The target is a DUF3888 domain-containing protein from Lacrimispora.

Target sequence: MINLSQNNLKDELILSLLNSYITSAINQYYNQYFNSELEVYNYENEVLDITSLNYLTVRIGVFPQIGAHNPVGYDRLTYIVDASGTAILQKYEHLASYEIPPHLKDTITKPLPRN

Starting nanobody sequence: QVQLVESGGALVQPGGSLRLSCAASGFTSSLKSMRWYRQAPGKEREWVAAINIRTGFTTYEDSVKGRFTISRDDARNTVYLQMNSLKPEDTAVYYCAARPRVDRDSYTEDDVFFHWGQGTQVTVSS

A model of the two together, with the target as the first chain:
């Protein structure tokens, strides 16, 4: 059994609450490259930091996947979360593209950006 | 440097059990996740199971649920796949994959790419 700190549990909660926002943003970015929707699995994603200078801001590292658990890239998403709990995407950064397995290449409609 | 080494693959009769191990070494930071995949001859590589190292959350491909269990030794970077009620359809090379955690400083390919082992052969036949 792995011991979990409260901060680890809070990160899991943040990822769960943001999952639909993250999935929507990921698919809006990747629909130009793939003819299938991508999956977002929270067990791979990271809460990178939280700041509150002017707004509550959360940065998330995301590893989108296609088919059953085949990662395609690494993206960083920045959300502002308002007082009502609504998240607004402030920044989308595509930071890495992975090689796509040969059997999934028919899902690609446009080559991914090069690293 | 970074290595993943699978072990435990063997020839076993239908209905038998095997335990695979995946030992990770050379990582300077903690791991985020470890995964098992398998590839049968002439077939695509398919995902089998995954574990979130931080939370202990596990998830499984439908055809192995109830038969396979992924687990981690809390004291080290080793992951196990306990395979029970093995069927001829489980015959494959089994690969583990792992990724270190990313943080705000992780932005190069070496920081964010998955690492793969070389695989271990499991054969289920009479």
């Amino acid at each position: 059994m792995i011991n979990l700190s409260q901060n680890n549990l809070k990160d899991e909660l943040i990822l769960s609450l943001l999952n639909s926002y993250i999935t929507s943003a990921i698919n809006q970015y990747y629909n130009q490259y793939f003819n299938s929707e991508l999956e977002v699995y929270n067990y791979e994603n990271e809460v990178l930091d939280i700041t509150s200078l002017n707004y509550l801001t959360v940065r998330i590292g995301v590893f989108p996947q296609i088919g059953a658990h085949n990662p395609v890239g690494y993206d960083r998403l920045t959300y502002i979360v308002d007082a009502s709990g609504t998240a607004i995407l402030q920044k989308y950064e595509h930071l890495a593209s992975y090689e796509i397995p040969p059997h999934l290449k028919d899902t690609i409609t446009k080559p991914l950006p090069r690293n | 440097q970074v290595q993943l080494v699978e072990s435990g693959g063997a020839l076993v009769q239908p209905g038998g059990s095997l335990r695979l191990s995946c030992a990770a070494s050379g990582f300077t930071s903690s791991l985020k996740s470890m995964r098992w995949y398998r590839q049968a001859p002439g077939k695509e590589r398919e995902w089998v199971a995954a574990i979130n190292i931080r939370t202990g959350f596990t998830t499984y491909e439908d055809s192995v649920k109830g038969r396979f269990t992924i687990s981690r030794d809390d004291a080290r970077n080793t992951v196990y796949l306990q395979m029970n009620s093995l069927k001829p359809e489980d015959t494959a090379v089994y690969y583990c994959a792992a990724r270190p955690r990313v943080d705000r400083d992780s932005y190069t390919e070496d920081d964010v790419f998955f690492h793969w082992g070389q695989g271990t052969q499991v054969t289920v036949s009479s």

All structures and outcomes below are computed predictions, and none has been confirmed by experiment.

## Design 1: S33D

S33, in the binder's CDR1, hydrogen-bonds to target E44. Replacing it with aspartate is predicted to weaken binding greatly. The binder can no longer be placed reliably, plausibly because the two carboxylates repel.

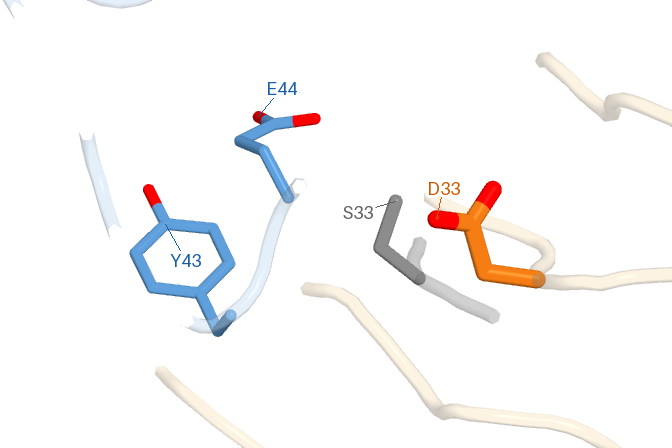
S33D beside target Y43 and E44, with the old side chain gray, the new one orange and target residues blue. Only one of the repeated predictions is pictured each time, with dashes for its possible hydrogen bonds; only those that persist from model to model count as bonds in the text.

## Design 2: A50M, F114T

Binder A50 in CDR2 rests against target Y43, and F114 in CDR3 against target E44, P71 and Y98. Predicted binding is sharply reduced. M50 still meets target Y43, but T114 makes no lasting contact, and binder S33 and R35 each lose a hydrogen bond. Lost aromatic packing or crowding by methionine could be responsible.

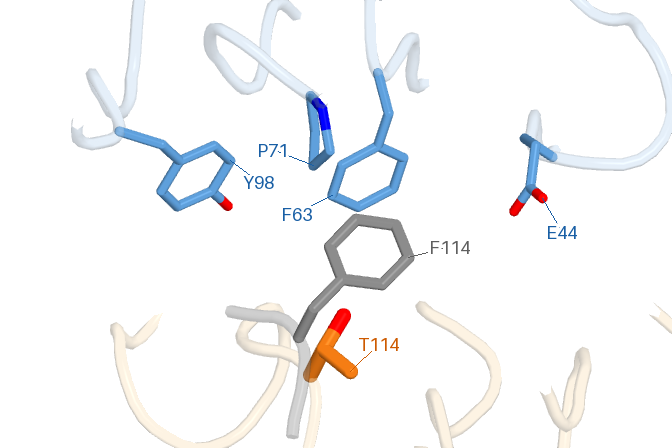
F114T with target E44, F63, P71 and Y98.

## Design 3: N52W, R99V, R104N, V112I

Binder N52 touches target Y43, R99 forms salt bridges with target E44 and E46, R104 is peripheral, and V112 contacts target F63, Y74 and Y98. This design is predicted to bind much more weakly. No dependable complex emerges. Removing arginine from between two glutamates is a likely cause, though it is not tested alone.

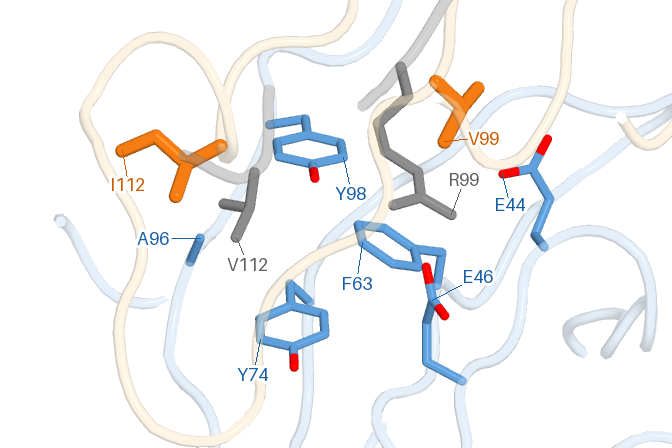
V112I and R99V, overlaid on the parent's pose, near target E44, E46, F63 and Y74.

## Design 4: S33Q

Glutamine replaces the binder serine that bonds to target E44, and predicted binding is reduced. Q33 keeps that bond, but neighboring binder R35 loses its hold on target Y43. The longer side chain may crowd it.

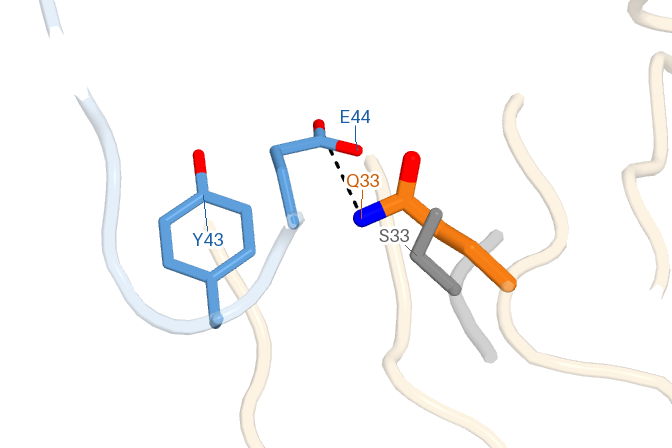
S33Q next to target Y43 and E44.

## Design 5: S33D, A50Y

Binder S33 and A50 contact target E44 and Y43, respectively. Together these substitutions are predicted to weaken binding. D33 has no stable partner, Y50 lies against both target residues, and binder R35 again lets go of target Y43. The loss is smaller than with S33D alone, so tyrosine may partly compensate.

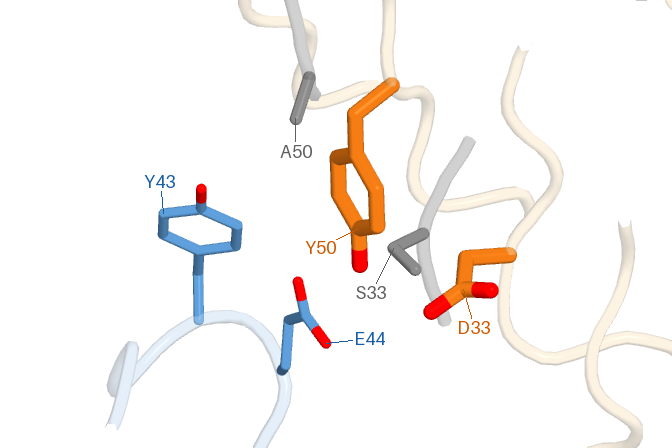
A50Y and S33D with target Y43 and E44.

## Design 6: K32Y, V102P, E109G, V112G

Binder K32 lies along target E44 to E46, and the V102 backbone bonds to target E46. Both valines touch target F63 and Y74, while E109 grazes target N115. Predicted binding is greatly reduced. Y32 stays engaged, but P102 loses the backbone bond, G112 loses its packing, and binder R99 loses a salt bridge. Proline's lack of an amide hydrogen probably contributes.

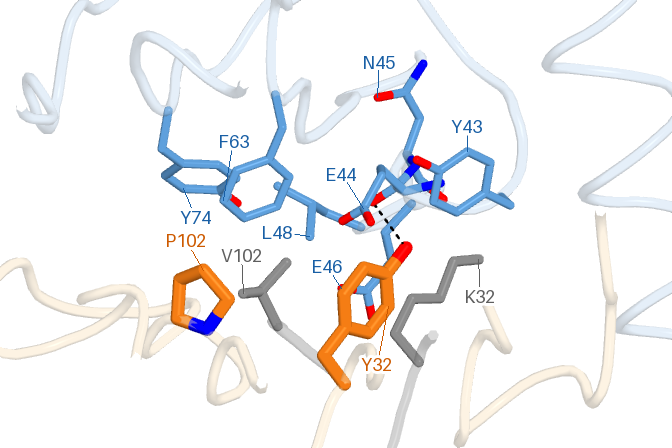
K32Y and V102P near target E44, N45, E46, F63 and Y74.

## Design 7: K32Y

Binder K32 touches target E44 and E46 and bonds to the backbone of target N45. With tyrosine here, the nanobody is predicted to bind more tightly, and this becomes the parent sequence. Y32 keeps those contacts and also lies against target N45, so a rigid ring may cover this stretch better than flexible lysine. The loss in design 6 therefore probably came from the accompanying substitutions.

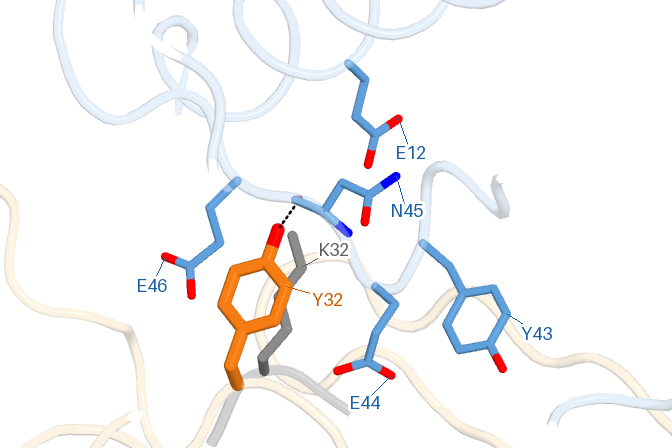
K32Y along target E44, N45 and E46.

## Design 8: Y32I, F57Y, R104G, Y107I

Binder Y32 covers target E44 to E46, F57 meets target Y43, R104 reaches target L48 and R59, and Y107 contacts target L95. The combination is predicted to weaken binding severely. I32 and I107 lose their hydrogen bonds to the target backbone, and Y57 only skims target Y43. Isoleucine may be too short and nonpolar to replace these tyrosines.

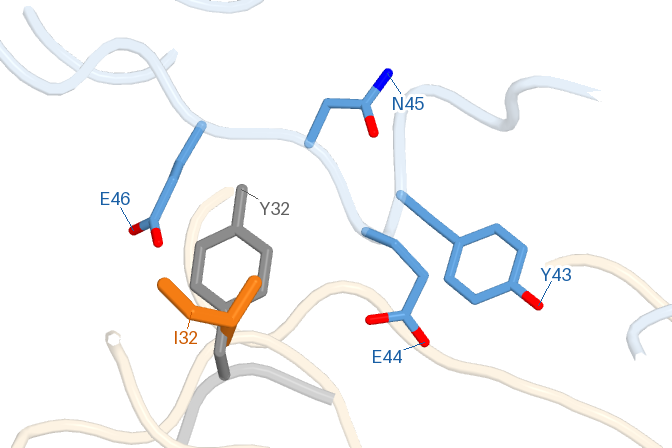
Y32I along target E44, N45 and E46.

## Design 9: S33Y

Tyrosine takes the place of binder S33, the partner of target E44. Predicted binding is much reduced, and the binder's position becomes uncertain. As glutamine suggested, there seems to be little room here.

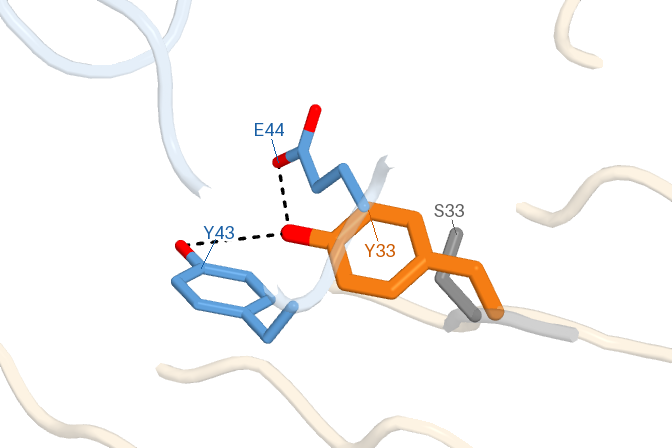
S33Y beside target Y43 and E44.

## Design 10: Y32K, V102P, D105G, V112G

Binder Y32 and V102 both contact target E46, D105 brushes target R59 and R76, and V112 meets target Y74 and Y98. The variant is predicted to bind far more weakly. There is no reliable structure to interpret, but it reverses the favorable K32Y and repeats both valine substitutions of design 6.

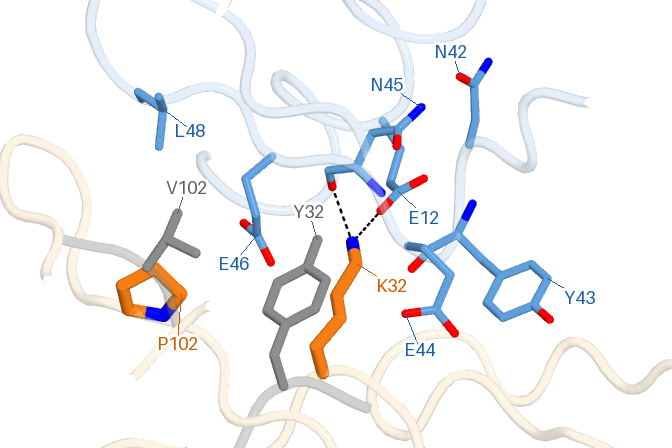
Y32K and V102P near target E44, N45, E46 and L48.

## Design 11: D103S, T108S, E109P, F113K

In the parent's CDR3, D103, T108 and E109 have no consistent contacts, while F113 sits against target A96 and Y98. These substitutions are predicted to strengthen binding, and all four enter the parent sequence. P109 now rests on target N115 and binder V112 regains target F63, although K113 only grazes target Y98. Proline may stiffen the loop, but no single substitution can be credited.

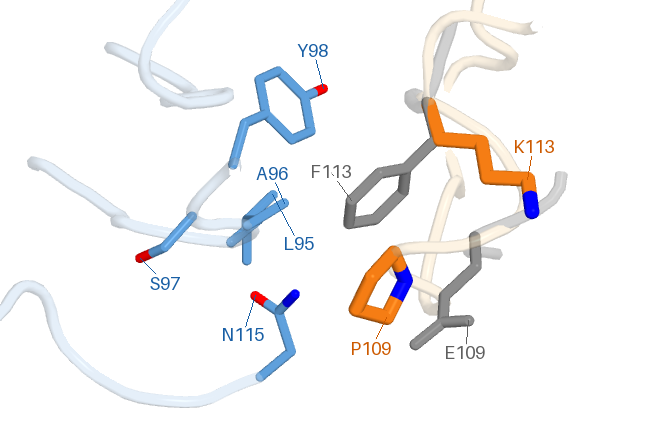
F113K and E109P with target A96, Y98 and N115.

## Design 12: F57Y

Binder F57 leans on target Y43. Adding a hydroxyl leaves predicted binding essentially unchanged, so the parent keeps F57. Y57 makes the same contact, suggesting that the shared ring does the work.

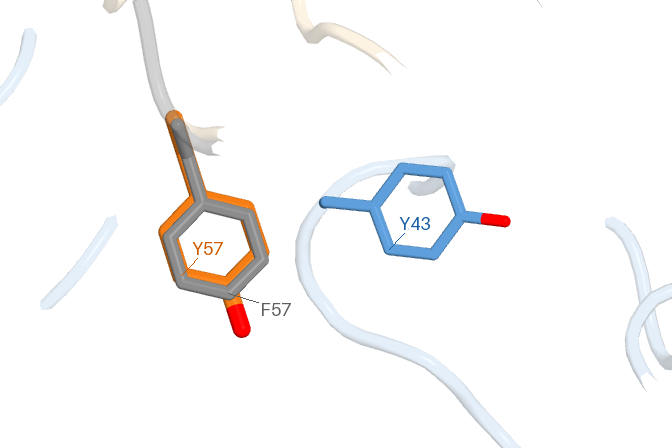
F57Y beside target Y43.

## Design 13: V102P, P109G

Binder V102 bonds through its backbone to target E46 and touches target F63 and Y74, while P109 meets target N115. This pair is predicted to weaken binding substantially. P102 retains only target Y74, G109 disengages, and binder R99 loses its salt bridge to target E46. Every design with P102 fares poorly, consistent with a need for the backbone NH, although V102P never appears alone.

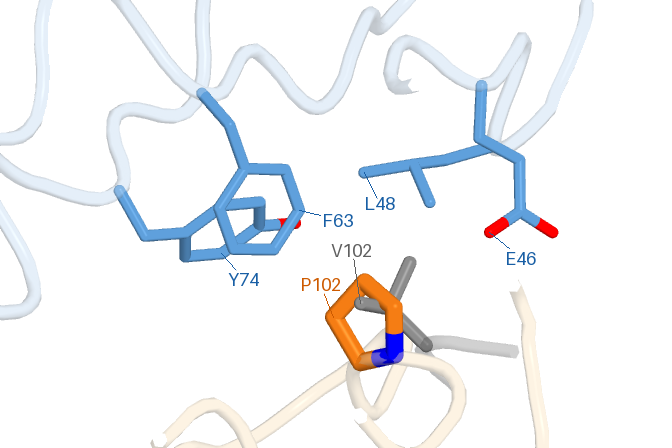
V102P among target E46, L48, F63 and Y74.

## Design 14: S33Y, V112Y

Binder S33 bonds to target E44, and V112 lies against target F63 and Y74. With both as tyrosine, the design is predicted to bind much more weakly. The rings add contacts, with Y112 reaching target L95 and A96, but binder A50 loses target Y43 and binder R99 loses target E46. Given design 9, bulk at position 33 probably displaces more valuable interactions.

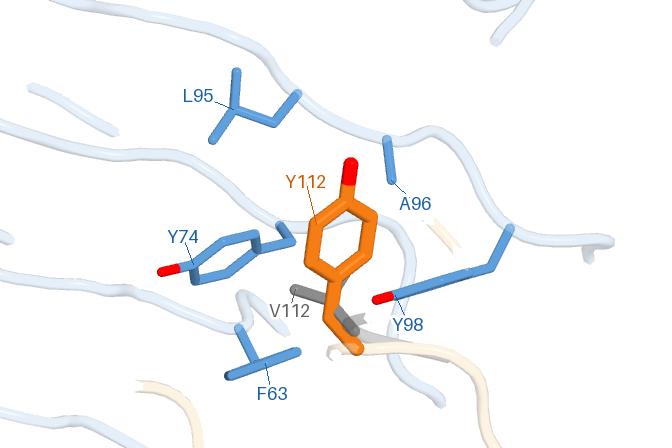
V112Y among target F63, Y74, L95, A96 and Y98.

## Design 15: S33T, R104I

Binder S33 bonds to target E44, while R104 touches target L48 and makes backbone bonds to target R59 and R76. Predicted binding is improved, and both substitutions join the parent sequence. T33 keeps its hydrogen bond and adds packing against target Y43 and E44, while I104 lies against target R59. Threonine's methyl may fill a small gap, and removing a positive charge near two target arginines may ease repulsion. Either could explain the gain.

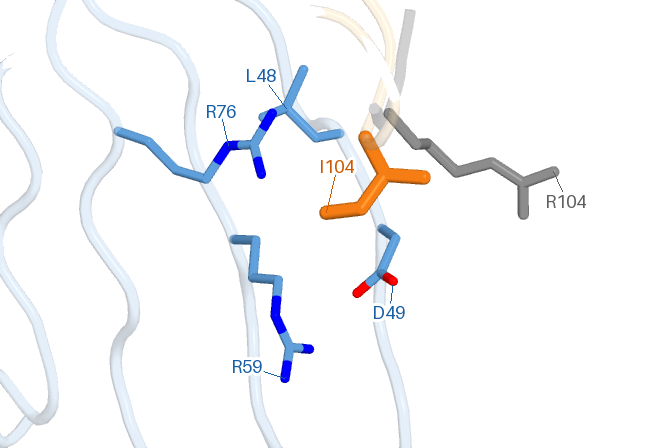
R104I near target L48, D49, R59 and R76.

## Design 16: G56L

Binder G56 in CDR2 has no regular target partner. Predicted binding is about the same with leucine, which also fails to engage the target. The parent retains glycine.

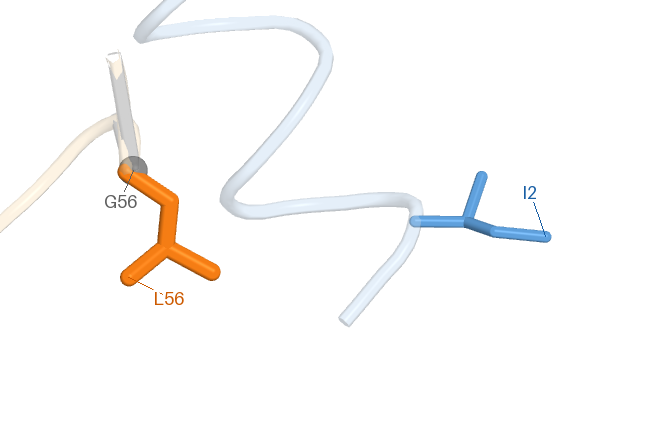
G56L with target I2.

## Design 17: S103D

The backbone of binder S103 bonds to target R76. Restoring aspartate makes little difference to predicted binding, and serine stays. D103 only brushes target L48 and R76, so that bond seems to contribute little.

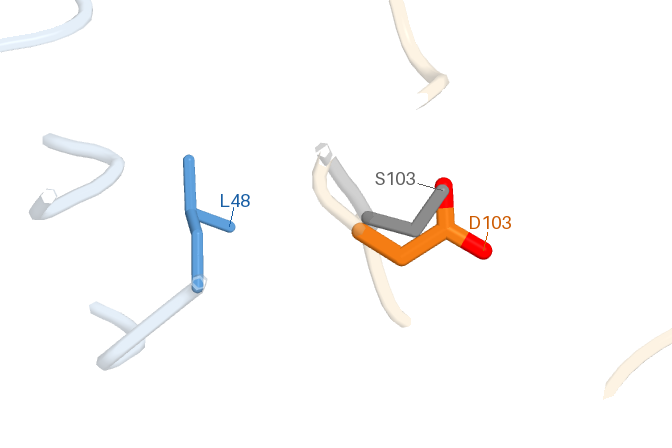
S103D near target L48.

## Design 18: R35S, F114W

Binder R35 forms a salt bridge with target E44 and hydrogen bonds with target Y43, Q65 and H69. Binder F114 sits among target E44, F63, P71 and Y98. The design is predicted to bind more weakly. W114 preserves its contacts while S35 holds none, which points to the missing arginine as the likelier cause.

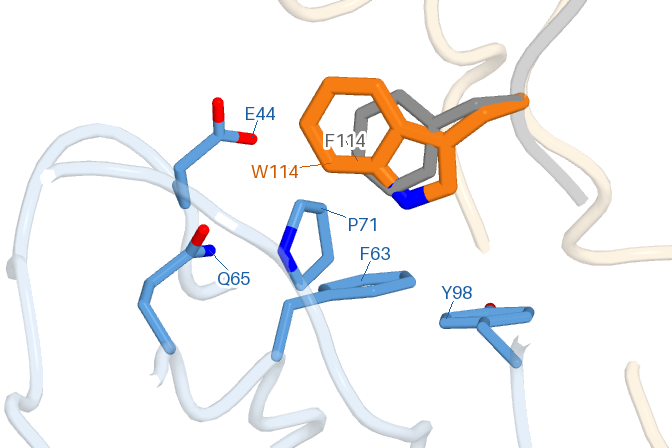
F114W among target E44, F63, P71 and Y98.

## What the target wants

The best overall is design 15, which carries K32Y, S33T, D103S, R104I, T108S, E109P and F113K and is predicted to bind far more tightly than the starting nanobody.

Final sequence: QVQLVESGGALVQPGGSLRLSCAASGFTSSLYTMRWYRQAPGKEREWVAAINIRTGFTTYEDSVKGRFTISRDDARNTVYLQMNSLKPEDTAVYYCAARPRVSIDSYSPDDVKFHWGQGTQVTVSS

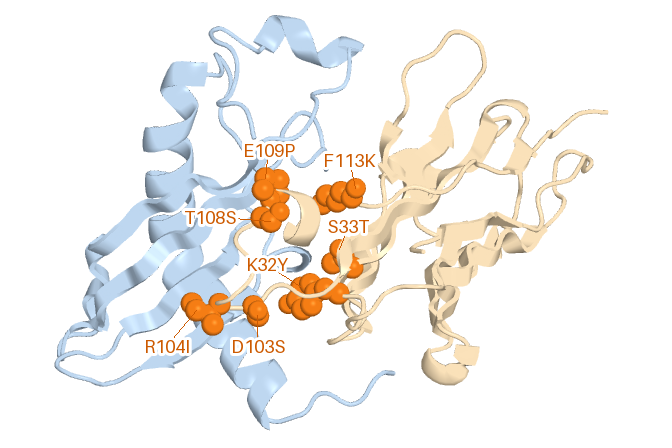
The final complex, with the target pale blue, the binder pale orange and side chains that differ from the start as orange spheres.

The predictions favor a binder built around target Y43 to E46. Binder arginines at 35, 99 and 101 pair with the glutamates there, tyrosine suits position 32, and position 33 prefers a small hydroxyl side chain, serine or threonine. In CDR2, A50, T59 and an aromatic ring at 57 surround target Y43.

Against the target's F63, P71, Y74 and Y98, the favored designs keep valines at binder positions 102 and 112 and an aromatic residue at 114. Binder I104 and P109 also belong to favorable combinations, though their individual contributions are unresolved.

The predictions argue against acidic or bulky residues at binder position 33. On the less direct evidence of combined substitutions, they also disfavor proline at 102, small side chains at 112 or 114, and removal of R35 or R99.